A binder for this site on a DUF424 family protein from a Candidatus Aenigmatarchaeota archaeon faces a mixed chemical problem. The surface is built largely from strands, where hydrophobic side chains that favor burial lie among charged and polar groups that need partners once water is displaced. Our binder is a nanobody, numbered sequentially along its chain, as is the target.

Target sequence: MRAQQPNPSDPKKFWCKVYQTKHEVVAAICDEDVLGRTLEDEKFKLTVNRSFYGGLLIGERVALKIMQKVTIGNLMGEHIVEVALRGGFITRENLIFIDGVPHAQFAKLNQR

Starting nanobody: EVQLVESGGGLVQAGGSLRLSCVASGIRLILHILAWYRQPPGNERDWVATILFGNINYADSVKGRFTVSRDNAKNTLYLQMNSLEPEDTATYYCWDLNNKIWGQGTLVTVSS

The two are predicted to dock like this:
């Protein structure tokens, strides 16, 4: 994303990495400008690791499709959280704020 | 009711290794932000590591020596501590950020 004033026609972008295990498919998705940031209070740190979130850069439509397909979503950032709220994947009661940055996870019920 | 129970502490010589466990009940660990802290005798609790699914961060003093992992089937968080030094002597606690709940702690003593 360019360092310019917001443009309504410029779609928001997200870093996304998908993990497949025996029992879960997990999407780690964060806002483009959140990757690599260290979020902290006085006594702890949480760095939004490039190794965990730093996969492909995707748009909102692809992010929604991925969230529909996966069993667990791990979301970091104001914009991806809002996308997930609008898509019905999370509720506002599930939000956690870390250094002012919203985080949420969702897990879908499986037929297992 | 949410509970966290630490175990695996003990007496070990400098240069040795220990693996601590934190068994959770009432939550799914994979969906929570968890941390290891330690409290040296006569001191405040210090942050050791944070885990958010696969996003792991360490305090500088333990990087390269300590490793956090999780066994989802056992709902258990681990702290593998290698190359222990006398300065690592402390009561170690796991913490659930989402619920703001501490375990009871497990004592690690590193002798020279």
């Amino acid at each position: 994303m360019r360092a310019q004033q917001p443009n309504p026609s410029d779609p928001k972008k997200f870093w996304c990495k998908v993990y497949q295990t025996k029992h879960e498919v997990v999407a780690a998705i964060c806002d483009e400008d959140v990757l690599g940031r260290t979020l902290e209070d006085e006594k702890f740190k949480l760095t939004v690791n490039r190794s965990f979130y730093g996969g492909l850069l995707i748009g909102e439509r692809v992010a929604l499709k991925i969230m529909q397909k996966v069993t667990i979503g791990n979301l970091m950032g104001e914009h991806i959280v809002e996308v997930a709220l609008r898509g019905g994947f999370i509720t506002r009661e599930n939000l956690i704020f870390i250094d002012g940055v919203p985080h949420a996870q969702f897990a879908k019920l499986n037929q297992r | 009711e949410v509970q966290l129970v630490e175990s695996g502490g003990g007496l070990v010589q400098a240069g040795g290794s220990l693996r601590l466990s934190c068994v959770a009940s009432g939550i799914r660990l994979i969906l929570h932000i968890l941390a290891w802290y330690r409290q040296p005798p006569g001191n405040e609790r210090d942050w050791v590591a944070t885990i958010l699914f696969g996003n792991i961060n360490y305090a500088d003093s333990v990087k390269g020596r300590f490793t956090v992992s999780r066994d989802n089937a056992k709902n258990t968080l681990y702290l593998q501590m290698n190359s222990l030094e006398p300065e690592d002597t402390a009561t170690y606690y796991c913490w659930d950020l989402n619920n703001k709940i501490w375990g009871q702690g497990t004592l690690v003593t590193v002798s020279s």

All structures and effects on binding here are computed, reflecting a prediction model's judgment of the interface rather than any measurement. Each step is compared with the working design, the best so far.

## Step 1: T50I and L52I

What happens if T50I and L52I put two isoleucines into CDR2?

Result: Predicted binding is reduced. Ile50 touches the target's Phe44 but cannot make threonine's hydrogen bond to the Lys45 backbone. Ile52 keeps leucine's contact with target Leu46 and loses His103. Either loss could be responsible.

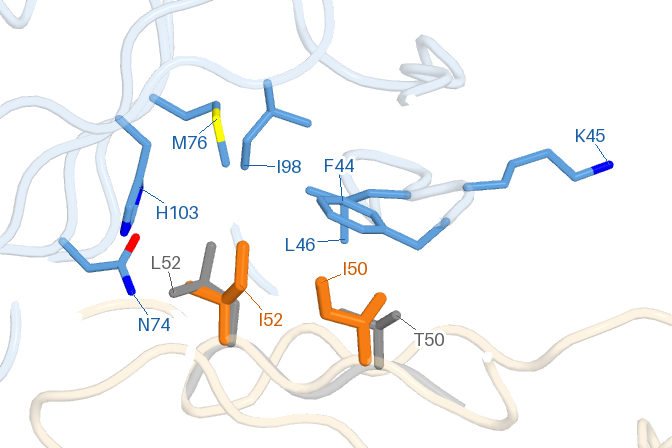
T50I and L52I near target Phe44, Lys45, Leu46 and His103, with old side chains gray, new ones orange and target residues blue. Only one of the repeated predictions is pictured each time, with dashes for its possible hydrogen bonds; some don't hold up in repeat predictions, and the text doesn't count them.

## Step 2: N55Q and I56S

How does CDR2 respond to N55Q with I56S?

Result: The pair ranks worse. Asn55 hydrogen bonds to the backbone of target Thr47 and Asn49, whereas the longer Gln55 merely rests against Asn49. Ser56 loses the bond from the Ile56 backbone to Asn49. The pose also shifts, so the cause is hard to localize.

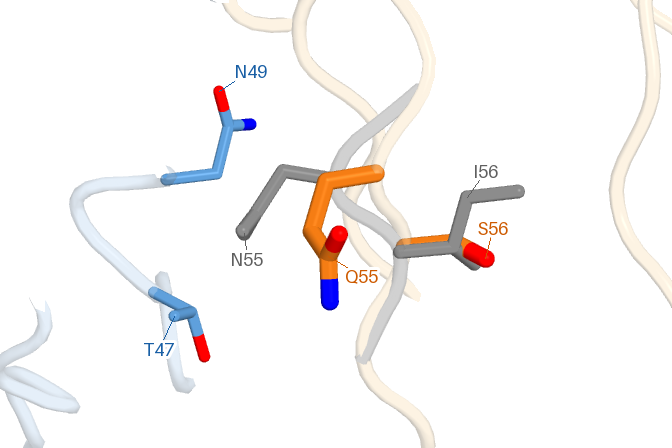
N55Q and I56S beside target Thr47 and Asn49, with the old binder laid onto the new pose.

## Step 3: I30G and L97F

Suppose we combine I30G in CDR1 with L97F in CDR3?

Result: This is predicted to be strongly deleterious. Glycine gives up Ile30's faint contact with target Ile72 and Gln105, while the new phenylalanine meets target Phe44 and Ile96. Elsewhere, contacts with target Ala107 and His103 and a salt bridge to Lys43 disappear. We cannot assign the damage to one mutation.

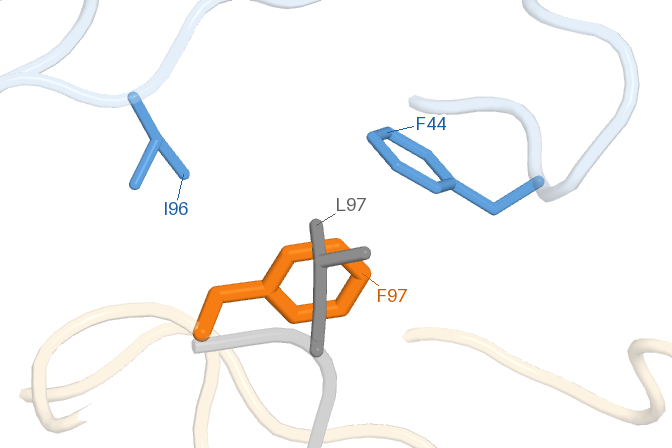
L97F with target Phe44 and Ile96.

## Step 4: N55L

What does N55L, a hydrophobic replacement of similar size, do in CDR2?

Result: It is predicted to diminish binding. Leucine touches target Leu46, Thr47, Asn49 and Phe52, but asparagine's hydrogen bonds to the target backbone are gone, as is the neighboring Ile56 bond to Asn49. Broader packing apparently does not repay those polar losses.

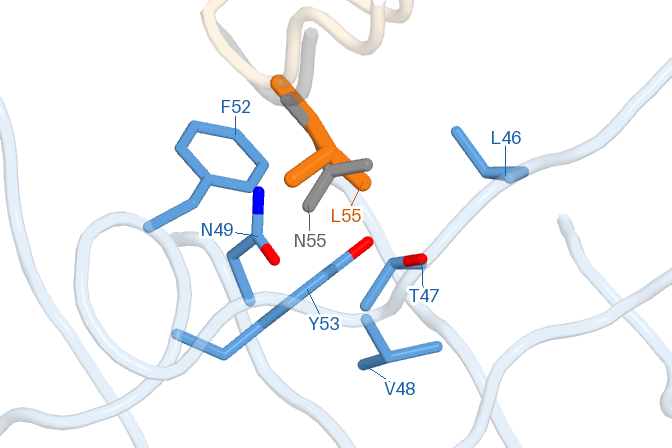
N55L among target Leu46, Thr47, Asn49 and Phe52.

## Step 5: I30L and L31D

How does CDR1 fare with I30L and L31D?

Result: Predicted binding is improved, and both mutations enter the working design. Leu31 lay against target Ile72 and Ala107, with its backbone bonded to Gln105. Now the Leu30 backbone and the Asp31 side chain both hydrogen bond to Gln105, and the binder's Phe53 picks up Ile72. Better pairing of the glutamine's amide may explain the gain, which belongs to the two mutations together.

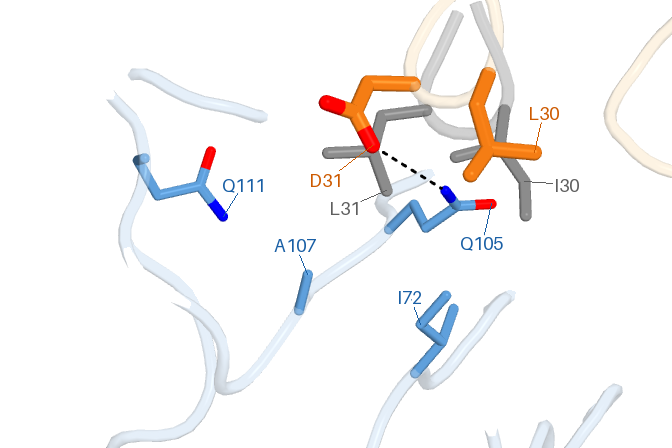
I30L and L31D near target Ile72, Gln105 and Ala107.

## Step 6: L30G and G54F

What if L30G removes a side chain from CDR1 while G54F adds one to CDR2?

Result: The combination is predicted to be neutral, and we keep the working design. Gly30 retains the bond to target Gln105, which needs only backbone. Phe54 lies against target Tyr19 and Phe52, where glycine only grazed the latter. Both effects may be small, or they may cancel.

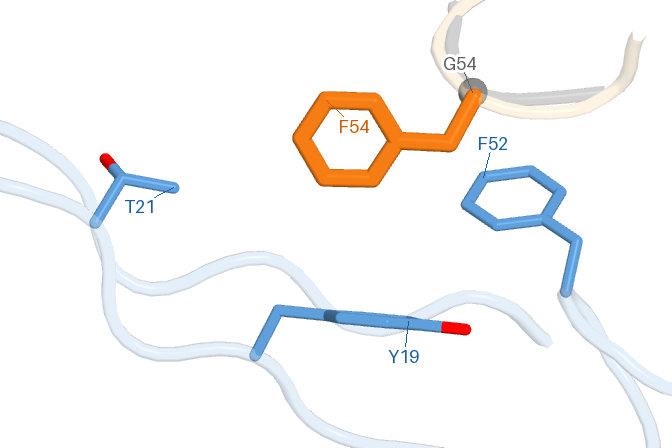
G54F with target Tyr19, Thr21 and Phe52.

## Step 7: A35Y and N57Y

What comes of two tyrosines, A35Y in CDR1 and N57Y in CDR2?

Result: The variant ranks far worse. Ala35 had no lasting target contact, while Asn57 sat against target Leu46 and Thr47 and hydrogen bonded to the Thr47 backbone and Asn49. Either ring might cause crowding, but the model finds no reliable pose to inspect.

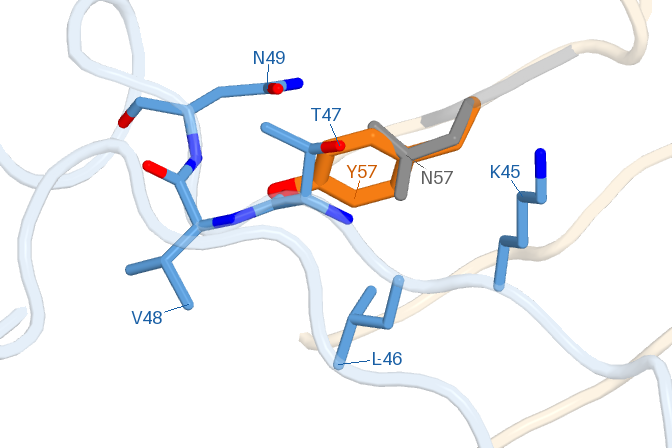
N57Y near target Leu46, Thr47 and Asn49, with the variant laid onto the earlier design's pose.

## Step 8: N57Q

And N57Q alone, which lengthens the side chain by one methylene?

Result: It is predicted to destabilize the complex severely. Again the binder cannot be placed with confidence. Glutamine offers the same amide as asparagine, so the likely issue is reach: this position may lie too close to the target's Thr47 strand for a longer side chain.

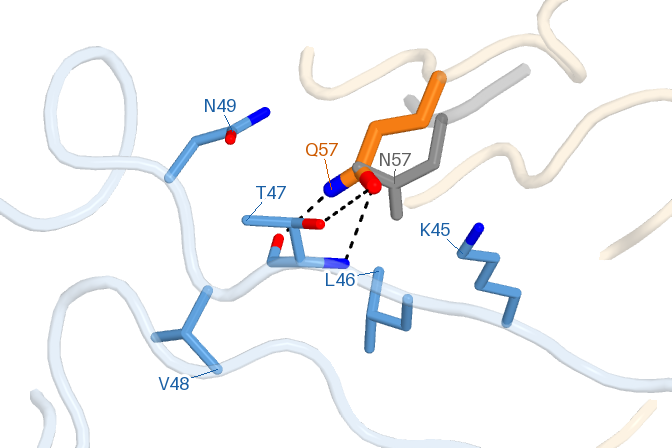
N57Q beside target Leu46, Thr47 and Asn49.

## Step 9: N57T

What about threonine at the same position, N57T?

Result: This mutation is predicted to boost binding and joins the working design. Thr57 preserves the hydrogen bond to the target's Thr47 backbone and nestles against Lys45 and Leu46. It gives up the bond to Asn49, but the binder's Asn55 gains one, and Thr50 now touches target Leu46. A compact polar side chain seems to suit this strand.

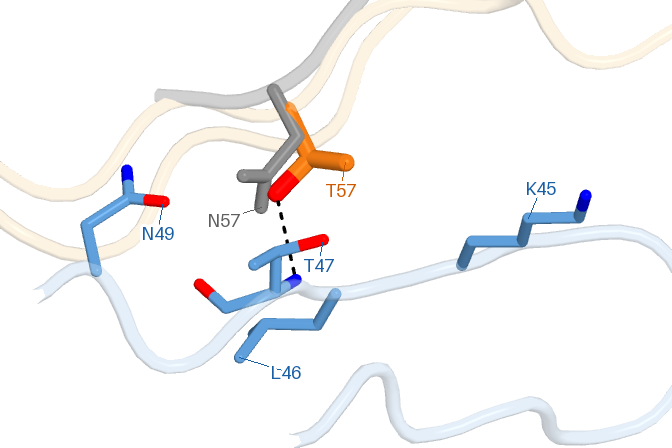
N57T with target Lys45, Leu46, Thr47 and Asn49.

## Step 10: L97R

What follows when L97R places a positive charge in CDR3?

Result: It is predicted to be beneficial, so we carry it forward. Leu97 contacted target Phe44 and Ile96. Arginine still lies against Phe44, and adds a salt bridge to Asp41 and a hydrogen bond to the backbone of the target's Phe97. Its hydrocarbon stem and charged tip plausibly serve both halves of this mixed patch. Framework residues Arg45 and Asp46 also engage target Lys43.

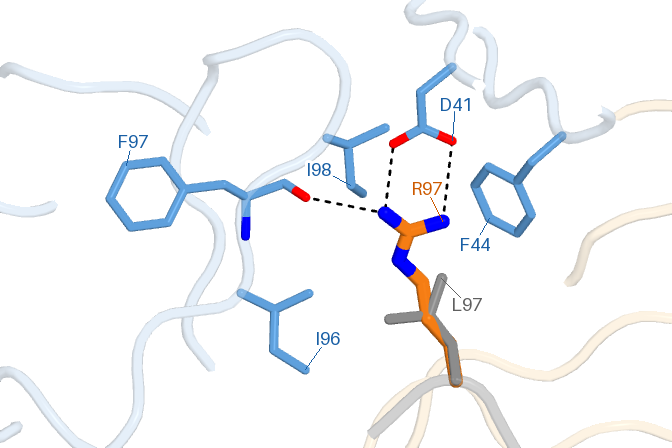
L97R with target Asp41, Phe44, Ile96 and Phe97.

## Step 11: L52V and N55P

Back in CDR2, what do L52V and N55P do together?

Result: Predicted binding is sharply reduced, and no dependable pose emerges. Valine may be too short to match Leu52's contacts with target Leu46 and His103. Proline lacks Asn55's hydrogen-bonding amide and constrains the loop. Both explanations remain conjecture.

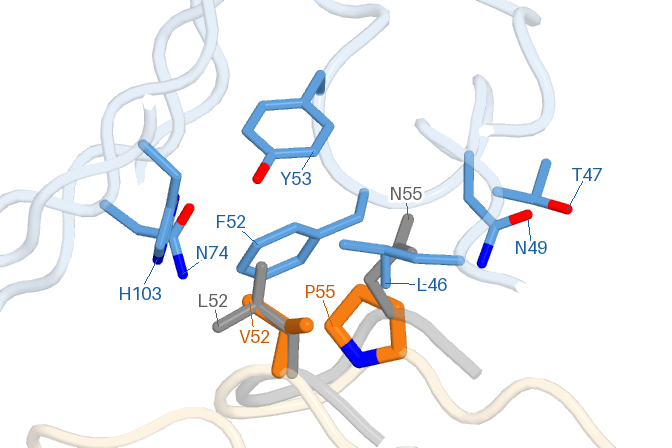
L52V and N55P near target Leu46, Thr47, Asn49 and His103.

## Step 12: L52Y

How does an aromatic ring fare there, with L52Y alone?

Result: It ranks much worse. Tyrosine keeps target His103 and reaches Asn74 and Gln105, but leaves Leu46. The framework's Tyr37 also loses its bond to the target's Lys43 backbone. The ring probably fits poorly in the space leucine fills.

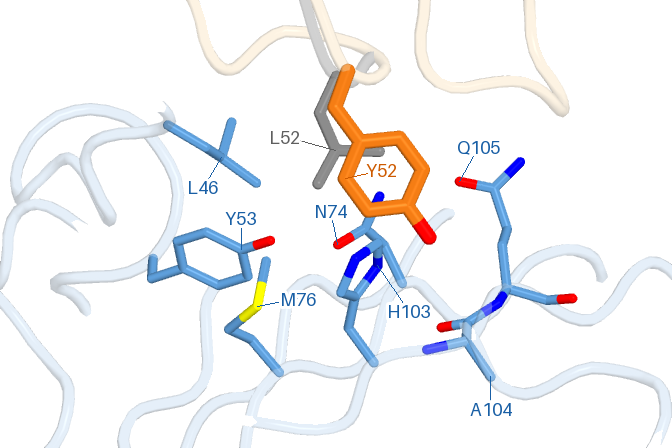
L52Y among target Leu46, Asn74, His103 and Gln105.

## Step 13: N55A

What happens when N55A trims this CDR2 side chain to a methyl group?

Result: The mutation is predicted to be deleterious. Alanine still touches target Asn49 and Phe52, but loses Tyr53 and all of asparagine's hydrogen bonds. Since alanine is unlikely to crowd anything, this suggests that the amide itself contributes.

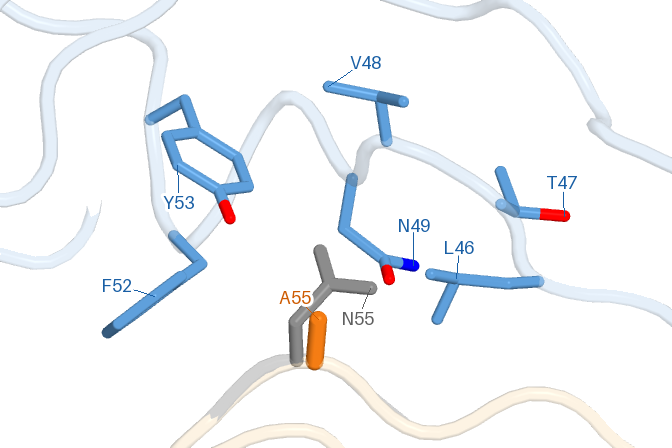
N55A with target Thr47, Asn49, Phe52 and Tyr53.

## Step 14: L52Q

Where does L52Q, a polar replacement in CDR2, leave us?

Result: Predicted binding is reduced. Glutamine retains the contacts with target Leu46 and His103 and adds hydrogen bonds to Tyr53 and Asn74. However, the framework's Arg45 and Asp46 let go of target Lys43. The new bonds may not cover the cost of burying an amide.

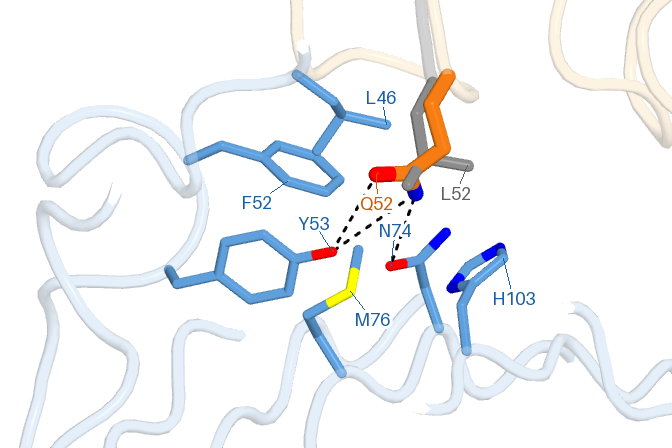
L52Q among target Leu46, Tyr53, Asn74 and His103.

## Step 15: F53Y

What does the added hydroxyl of F53Y do in CDR2?

Result: Predicted binding is essentially unchanged, so the working design keeps phenylalanine. Either ring rests on target Val26 and Phe52, although tyrosine loses Ile72. The hydroxyl gains no hydrogen bond to the target, suggesting that the ring does the work.

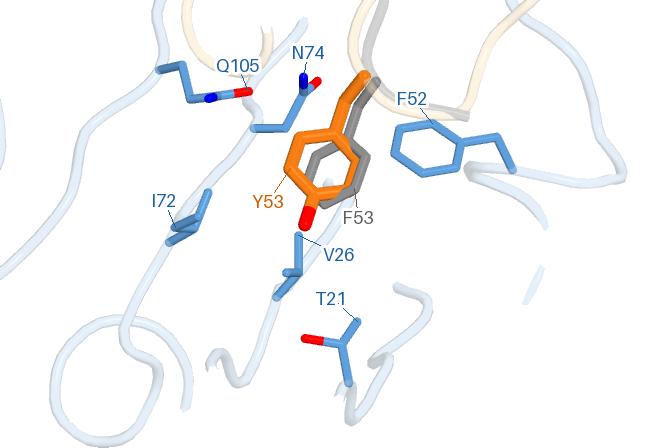
F53Y with target Val26, Phe52 and Ile72.

## Step 16: N55R

How is a long, charged side chain received in CDR2, with N55R?

Result: It is predicted to diminish binding greatly. The model yields no trustworthy arrangement, so there are no new contacts to read. Arginine presumably cannot reproduce asparagine's short-range bonds to the backbone of target Thr47 and Asn49.

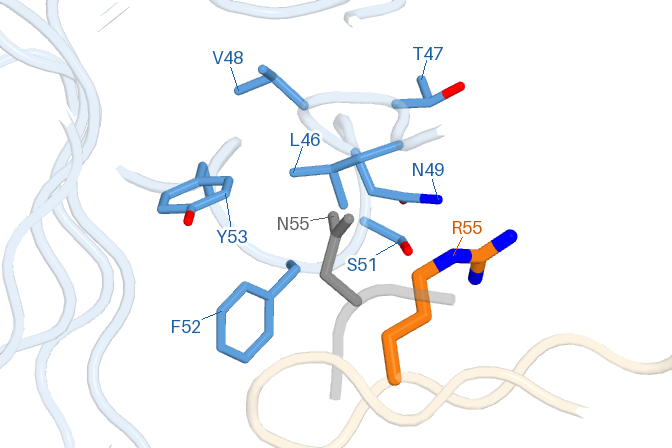
N55R near target Thr47, Asn49, Phe52 and Tyr53.

## What the target wants

The best design is the one from step 10, carrying I30L, L31D, N57T and L97R. It ranks far better than the start, with a confidently predicted interface.

Final nanobody: EVQLVESGGGLVQAGGSLRLSCVASGIRLLDHILAWYRQPPGNERDWVATILFGNITYADSVKGRFTVSRDNAKNTLYLQMNSLEPEDTATYYCWDRNNKIWGQGTLVTVSS

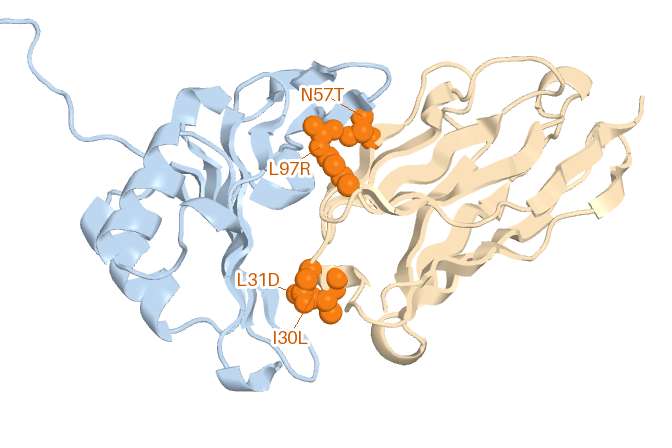
The final complex, with the target pale blue, the binder pale orange and side chains that differ from the start as orange spheres.

The predictions favor short polar side chains along the target backbone from Lys45 to Asn49: the binder's Thr50, Asn55 and Thr57. Beside them, they favor leucine at binder position 52, against target Leu46 and His103, and accept phenylalanine or tyrosine at 53, over Val26 and Phe52.

Around this core, the preferred design meets target Gln105 with Asp31 and the backbone of residue 30, and uses Arg97 to span target Phe44 and Asp41. Binder Arg28 pairs with target Glu24, and the framework's Glu44 and Asp46 pair with target Lys43, though these three positions go untested.

The predictions argue against replacing the binder's Asn55, lengthening residue 57, or making residue 52 aromatic or polar. Extra contacts alone are a poor guide here: the favored side chains fit the available space and keep the target's backbone paired.